Side-chain swaps in a minibinder against a dual OB-containing protein

The target is the Dual OB-containing domain-containing protein from Cyanobacteriota.

Target sequence: MSPLTSIICLANSWKHGDRCIAGINPETGRWIRPISDLEDGRIPRSMRLLEGKEPQLLDIIQIPLGKTGNDFGFESENLSVLPGRWKKQGQVTTKEVLRYCSSEPYILHNYKKFVTVPELARKPFALRKTLQLVHVTEFFVEKKQRETGTNQYKATIVSRNGQRLSRLGITDPLFVKKLDQGNEPIVPCLVTVSLSMPHRPPNWEGDDPCWKLIAAVMELETNDYDDQDELLDLPF

Starting binder, 77 residues: MSIVEALEKYGELLYEIIKKYKDNFDKKTRDKLAQEFYNIEDDLFDKLFESPSDDPENEKYKKVIKKLDKIVDELLQ

A model of the two together, with the target as the first chain:
Amino acid sequence: MSPLTSIICLANSWKHGDRCIAGINPETGRWIRPISDLEDGRIPRSMRLLEGKEPQLLDIIQIPLGKTGNDFGFESENLSVLPGRWKKQGQVTTKEVLRYCSSEPYILHNYKKFVTVPELARKPFALRKTLQLVHVTEFFVEKKQRETGTNQYKATIVSRNGQRLSRLGITDPLFVKKLDQGNEPIVPCLVTVSLSMPHRPPNWEGDDPCWKLIAAVMELETNDYDDQDELLDLPF
Amino acid sequence: MSIVEALEKYGELLYEIIKKYKDNFDKKTRDKLAQEFYNIEDDLFDKLFESPSDDPENEKYKKVIKKLDKIVDELLQ
Repeated sequence: MSPLTSIICLANSWKHGDRCIAGINPETGRWIRPISDLEDGRIPRSMRLLEGKEPQLLDIIQIPLGKTGNDFGFESENLSVLPGRWKKQGQVTTKEVLRYCSSEPYILHNYKKFVTVPELARKPFALRKTLQLVHVTEFFVEKKQRETGTNQYKATIVSRNGQRLSRLGITDPLFVKKLDQGNEPIVPCLVTVSLSMPHRPPNWEGDDPCWKLIAAVMELETNDYDDQDELLDLPF
Repeated sequence: MSIVEALEKYGELLYEIIKKYKDNFDKKTRDKLAQEFYNIEDDLFDKLFESPSDDPENEKYKKVIKKLDKIVDELLQ
């Protein structure tokens, strides 16, 4: 019988027709990316259902996981999915996961919107992080219509400590659906930033880049404004 | 003159000035300057990605990006 590992789901993003699932183990505070035995580790729908339902952000999910997984060279968080059904154990609020927001000086290793393969390879394996939860205070979306008539969205984020990343791709399907419906992003929010597999865009020179992506957007509750406004903002 | 044209022409001189005098600025100021230069570099990456491979402007963008890398790295040391 395979051991069940709990994660708080902080990403359920597009990956080649299937999903990338990722989260933090609340017992260890470490990121885990469950991976299948498919060539890119993507999670098929039949594998990820919780009693017939898609996992949602902030669900606590029990997954039969191994102690290792294919890292594809970079992804230190990967653990192989073992046989067995996934189970929903509960759900948390965004306030309950604030403590997992990174205090690192940069969003994923450096100030740029990409990390090169050699840059990752020079790090000890445990430090080759490809996932980070970020407390975001500014969030802007640019829309471009593709030749197919579908929309492409790019996001510019500014973290609470002032780190800016511009025009990142968005891989969160539910957030894109909200944008397609004309909804605006609400700040402050929590964002899972991930690294793509290496991809050289047109005219690229240099080492293979892994791009920073918006893998999940989770809006925060607004009640905190009531506590701040009552005494400190009085005019006079 | 555009900021890209100025950086193509004077970027190496600017790098040498920063290298020589950066310690006259506090950390907060150096970080702010680095962010501003990186914003320019990031815009140039986007121009490269949208550009035809034979656009003569591409070599200018690549050259300026390299100069901006040196400037930002020096400010952040």

All structures and changes in binding here are computed, not measured.

Trial 1 makes K62Q and V72W in the binder's third helix. K62 forms a salt bridge with target E205, and V72 rests against target Y111. When these swaps go in, predicted affinity falls sharply. Q62 hydrogen-bonds to the target backbone at N203 and E205, and W72 still meets Y111, but the binder shifts, loosening the hold of its Y38 and D42 on target K112 and K113. The lost charge or the added bulk could be responsible. The starting design remains the template.

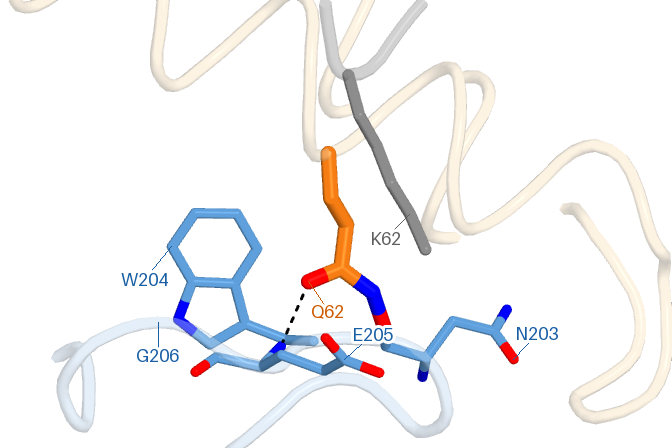
K62Q beside target N203, W204 and E205, with the old side chain gray, the new one orange and target residues blue. In every panel, a dashed line is a polar contact in that particular model; the text goes by what most predictions agree on, which may be fewer bonds.

Trial 2 makes K62R and D69S, both in helix 3. K62 pairs with target E205, and D69 with target K112. In this variant, the modelled bond with the target is stronger than in the template. R62 keeps its salt bridge and adds a hydrogen bond to the backbone of target N203, while S69 only grazes the target. Arginine's broad charged tip may serve both partners at once, though neither swap is tested alone. This becomes the template.

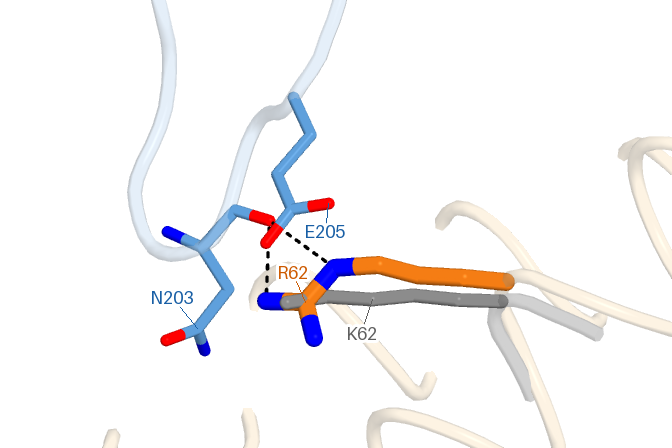
K62R with target N203 and E205.

Trial 3 makes Q35E in helix 2, where the glutamine lies against target R164 and hydrogen-bonds to its backbone. Carrying Q35E, the binder is predicted to bind far worse than the template. E35 finds no lasting contact, despite the nearby arginine. The backbone probably needs a hydrogen-bond donor, which an amide supplies and a carboxylate cannot. Q35 stays.

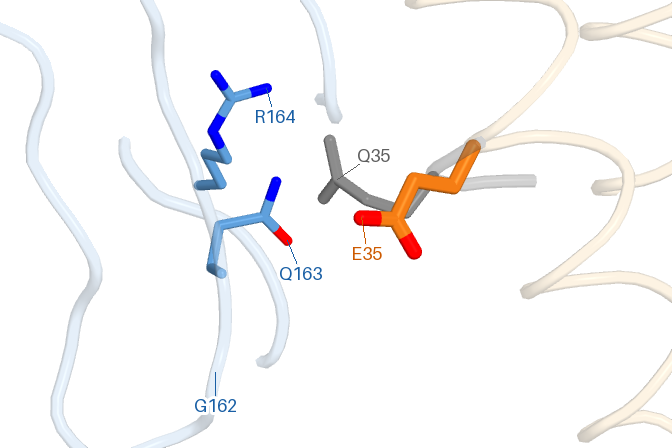
Q35E near target G162, Q163 and R164.

Trial 4 makes K27R, at a helix 2 position with no stable target contact. With this swap, predicted affinity holds about level. R27 also stays clear of the target, so trading one positive side chain for another seems to matter little here. The template is unchanged.

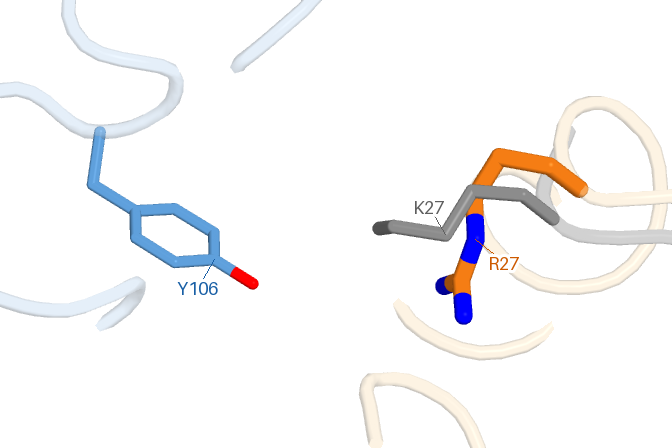
K27R with target Y106.

Trial 5 makes D31E, F45K and F49Y in helix 2. D31 has no regular partner, F45 packs against target F114 and W204, and F49 sits among target P201, W204 and W211. In this variant, the computed bond is weaker than in the template. E31 only brushes target Y106, K45 hardly reaches F114, and Y49 loses W211. A charge and a hydroxyl probably suit this hydrophobic patch poorly, though their effects cannot be separated. None is kept.

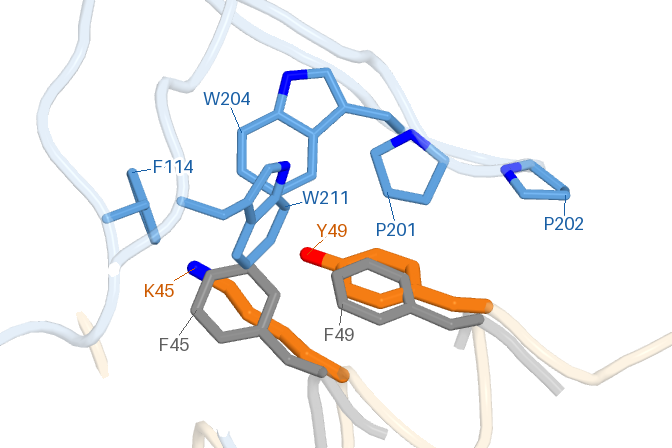
F49Y and F45K among target F114, P201, W204 and W211.

Trial 6 makes E41M in helix 2 and L76Q in helix 3. E41 skims target Y111 and K112, while L76 leans on target Y106 and Y111. Carrying both, the binder is expected to bind much worse. M41 has no lasting contact, and Q76 retains Y111 but loses Y106. A polar amide may cover these rings less well than leucine, and removing the acid near K112 may also cost something. The template stands.

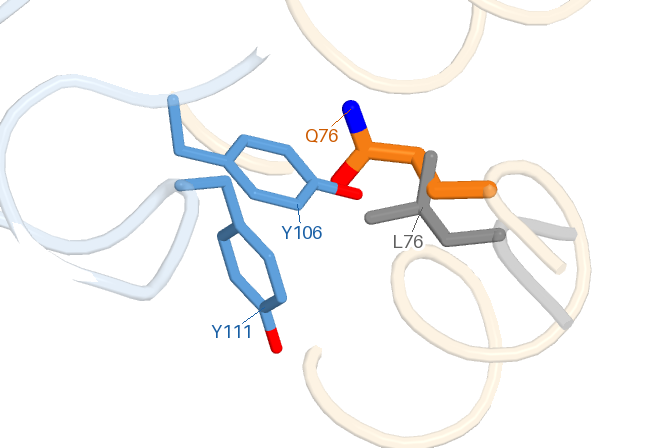
L76Q beside target Y106 and Y111.

Trial 7 makes D42L, D46E and R62K. Both aspartates, in helix 2, form salt bridges with target K113 and R167, and R62 holds target N203 and E205. When these swaps go in, predicted affinity drops steeply. L42 merely lies against K113, E46 pairs only with R167, and K62 scarcely meets E205. The binder shifts, and its Q35 loses the hydrogen bond to target R164. Stripping charge pairs from separate sites together likely unsettles the fit. All are discarded.

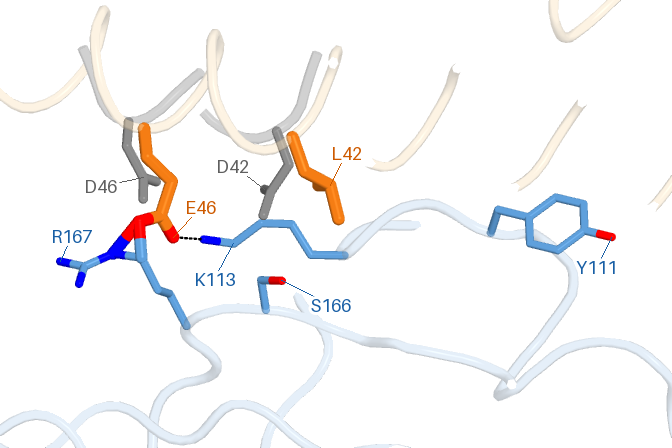
D42L and D46E near target K113, S166 and R167.

Trial 8 makes D42S alone, replacing an aspartate that packs against target K113 and pairs with both K113 and R167. In the D42S variant, the modelled bond is stronger than in the template. S42 hydrogen-bonds to K113. With binder D43 and D46 already supplying negative charge, a small neutral residue may ease crowding among the acids while staying polar, as leucine did not. This is the new template.

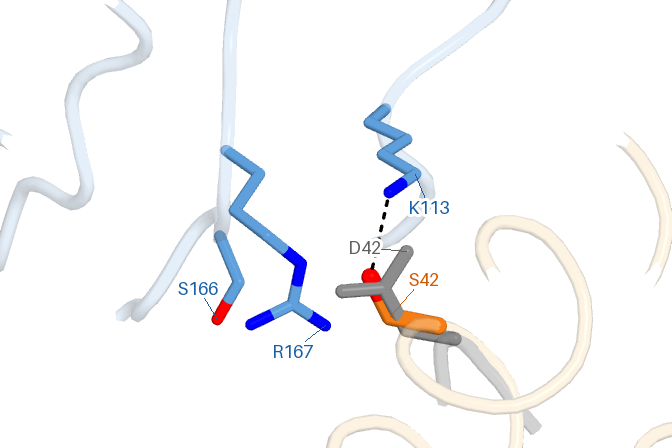
D42S with target K113, S166 and R167.

Trial 9 makes E8D, D31E and E57D, in helices 1, 2 and 3 respectively. None of the old residues touches the target consistently. Carrying these swaps, the binder is predicted to bind far worse. The new residues make no lasting contacts either, so the interface does not explain the loss. The template is retained.

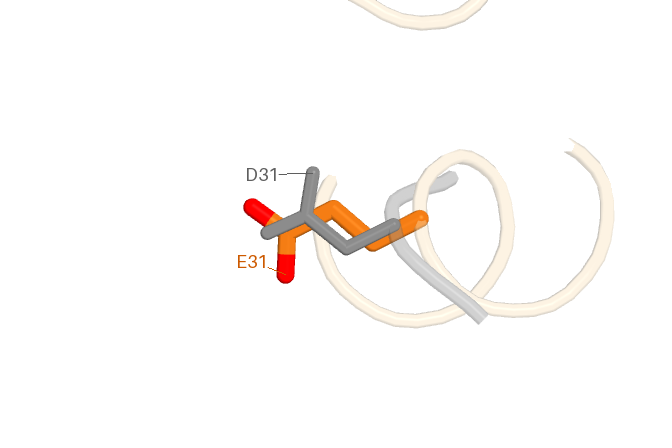
D31E, with no target residue close enough to draw.

Trial 10 makes R62E and V72R in helix 3. R62 engages target N203 and E205, and V72 touches target Y111. With these swaps, predicted affinity falls a long way. The binder cannot be placed on the target with confidence, so its new contacts are unknown. Plausibly E62 repels E205, or R72 brings unwelcome positive charge near target K112. Neither is kept.

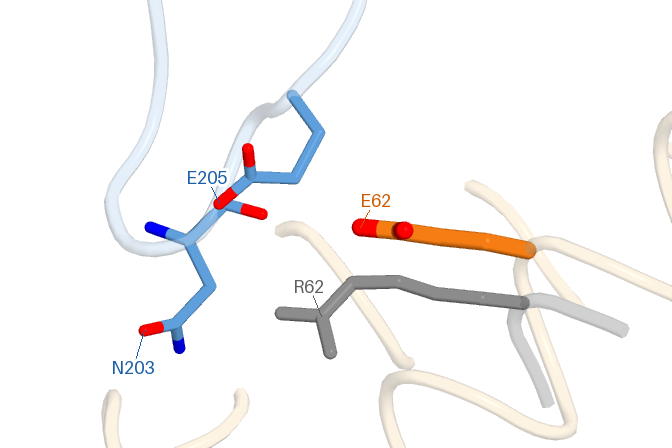
R62E with target N203 and E205.

Trial 11 makes N58V, V72A and D73E in helix 3. N58 grazes target N203, V72 packs against target Y111, and D73 hydrogen-bonds to that tyrosine. In this variant, the computed bond is about as strong as in the template. V58 settles against N203, but A72 and E73 both let go of Y111, which binder D31 and Q35 now touch. Binder Y38 also loses its hydrogen bond to target K113. Gains and losses may roughly cancel, and the template is unchanged.

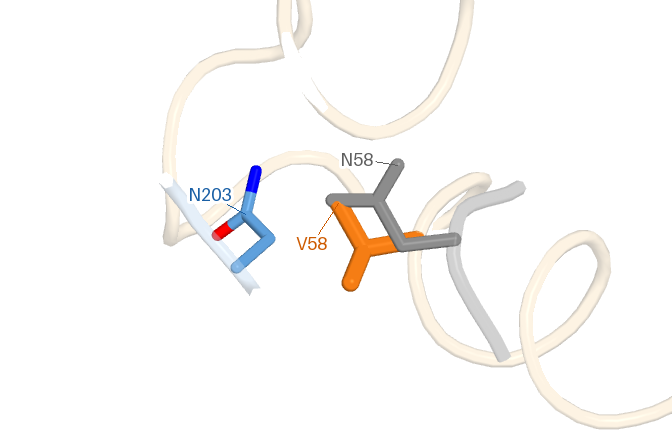
N58V beside target N203.

Trial 12 makes E8D and N24L in helix 1 and F45M in helix 2. E8 and N24 have no stable target contact, while F45 packs against target F114 and W204. Carrying these swaps, the binder is expected to bind better than the template. D8 and L24 remain off the interface, and M45 keeps F114 but gives up W204. Flexible, nonpolar methionine may fit where lysine did not, but the contacts show no obvious gain and no single swap can take the credit. All go forward as the template.

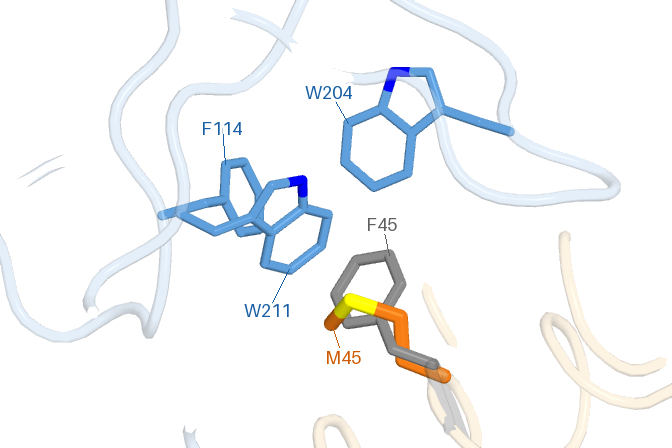
F45M with target F114, W204 and W211.

Trial 13 makes F49W in helix 2, where the phenylalanine nests among target P201, W204 and W211. When F49W goes in, predicted affinity falls sharply. W49 keeps P201 and W211 but loses W204, and binder R62 loses its hydrogen bond to target N203. The larger ring probably overfills the site and disturbs the fit to this loop. Tyrosine also missed part of the site, and F49 stays.

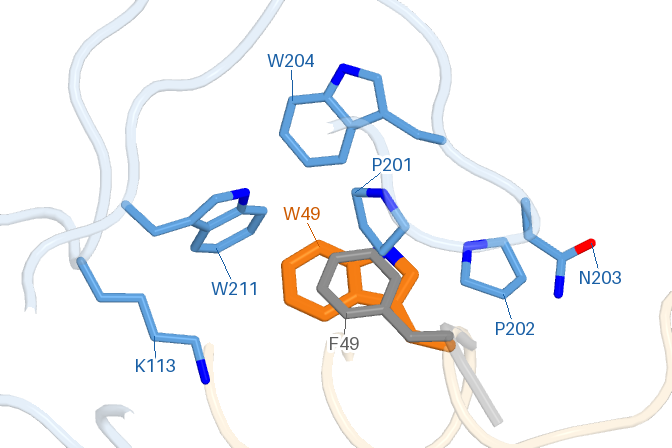
F49W among target P201, N203, W204 and W211.

Trial 14 makes R62N, V72A and D73E. R62 holds target N203 and E205, while V72 and D73 engage target Y111. In this variant, the modelled bond is weaker than in the template. N62 hydrogen-bonds to the backbone of N203 and E205 but forms no salt bridge, and A72 and E73 again release Y111. Those two swaps were tolerated alongside N58V on the earlier template, which points tentatively to the lost arginine. The template stands.

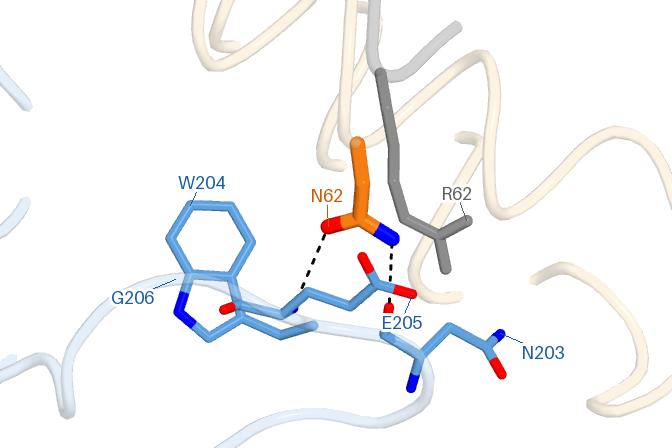
R62N with target N203, W204 and E205.

Trial 15 makes Y38H in helix 2 and R62K in helix 3. Y38 lies against target Y111 and K112 and hydrogen-bonds to the backbone of K113, while R62 engages target N203 and E205. Carrying both swaps, the binder is predicted to bind much worse. H38 preserves the tyrosine's contacts and K62 keeps the salt bridge, but the hydrogen bonds to N203 from position 62 and from the binder backbone at L48 and S51 disappear. Binder D73 also turns from Y111 to K112. A looser grip on N203 is a likely cause, though the smaller ring may contribute. Both swaps are dropped.

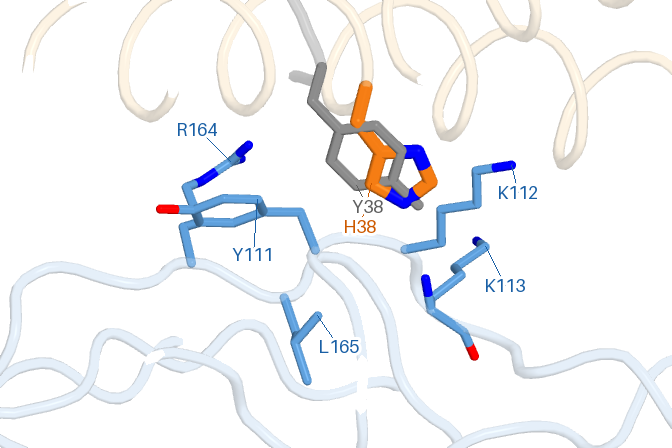
Y38H beside target Y111, K112 and K113.

Trial 16 makes D43E in helix 2, where the aspartate pairs with target R167. With D43E in the binder, predicted affinity holds roughly steady. E43 loses the contact, but binder E50 forms a salt bridge with R167 and probably compensates. The template keeps D43.

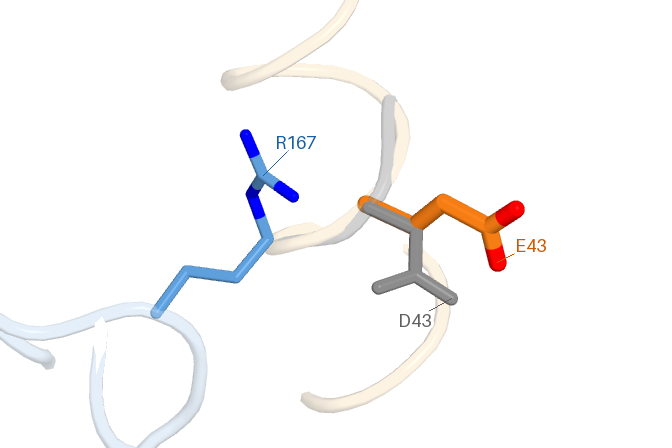
D43E with target R167.

The best design overall is that of trial 12, carrying E8D, N24L, D42S, F45M, K62R and D69S. It is predicted to bind far better than the start, and its interface is modelled with confidence.

Final binder: MSIVEALDKYGELLYEIIKKYKDLFDKKTRDKLAQEFYNIESDLMDKLFESPSDDPENEKYRKVIKKLSKIVDELLQ

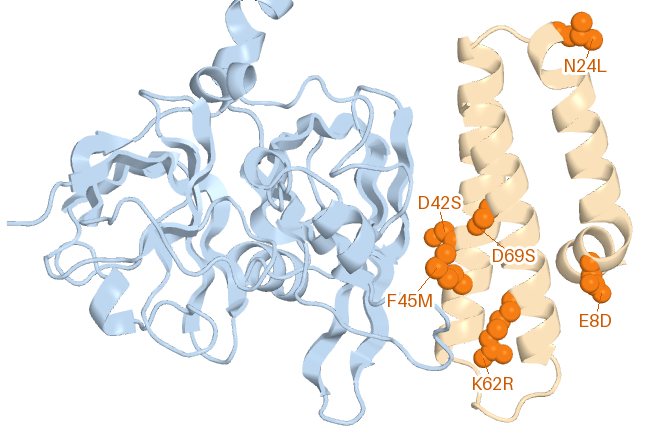
The final complex, with the target pale blue, the binder pale orange and side chains that differ from the start as orange spheres.

For this target, the predictions favor an interface carried by binder helices 2 and 3. The hydrophobic patch of target F114, P201, W204 and W211 suits phenylalanine at binder position 49 and a nonpolar residue such as methionine at 45. The loop holding target N203 and E205 suits arginine at 62, supported by the binder backbone at 48 and 51. Target K113 and R167 are well served by a small polar serine at 42, aspartate at 46 and a nearby acid whose exact position seems flexible. Binder Q35 and Y38 anchor the target backbone at R164 and K113, while V72, D73 and L76 cover target Y111, with some latitude at 72 and 73.

The clearest things to avoid in these predictions are an acid at 35 and tryptophan at 49. Evidence from combined swaps also argues against replacing R62, placing charge at 45, adding bulk at 72 or making 76 polar. Even conservative swaps away from the interface cannot be assumed harmless.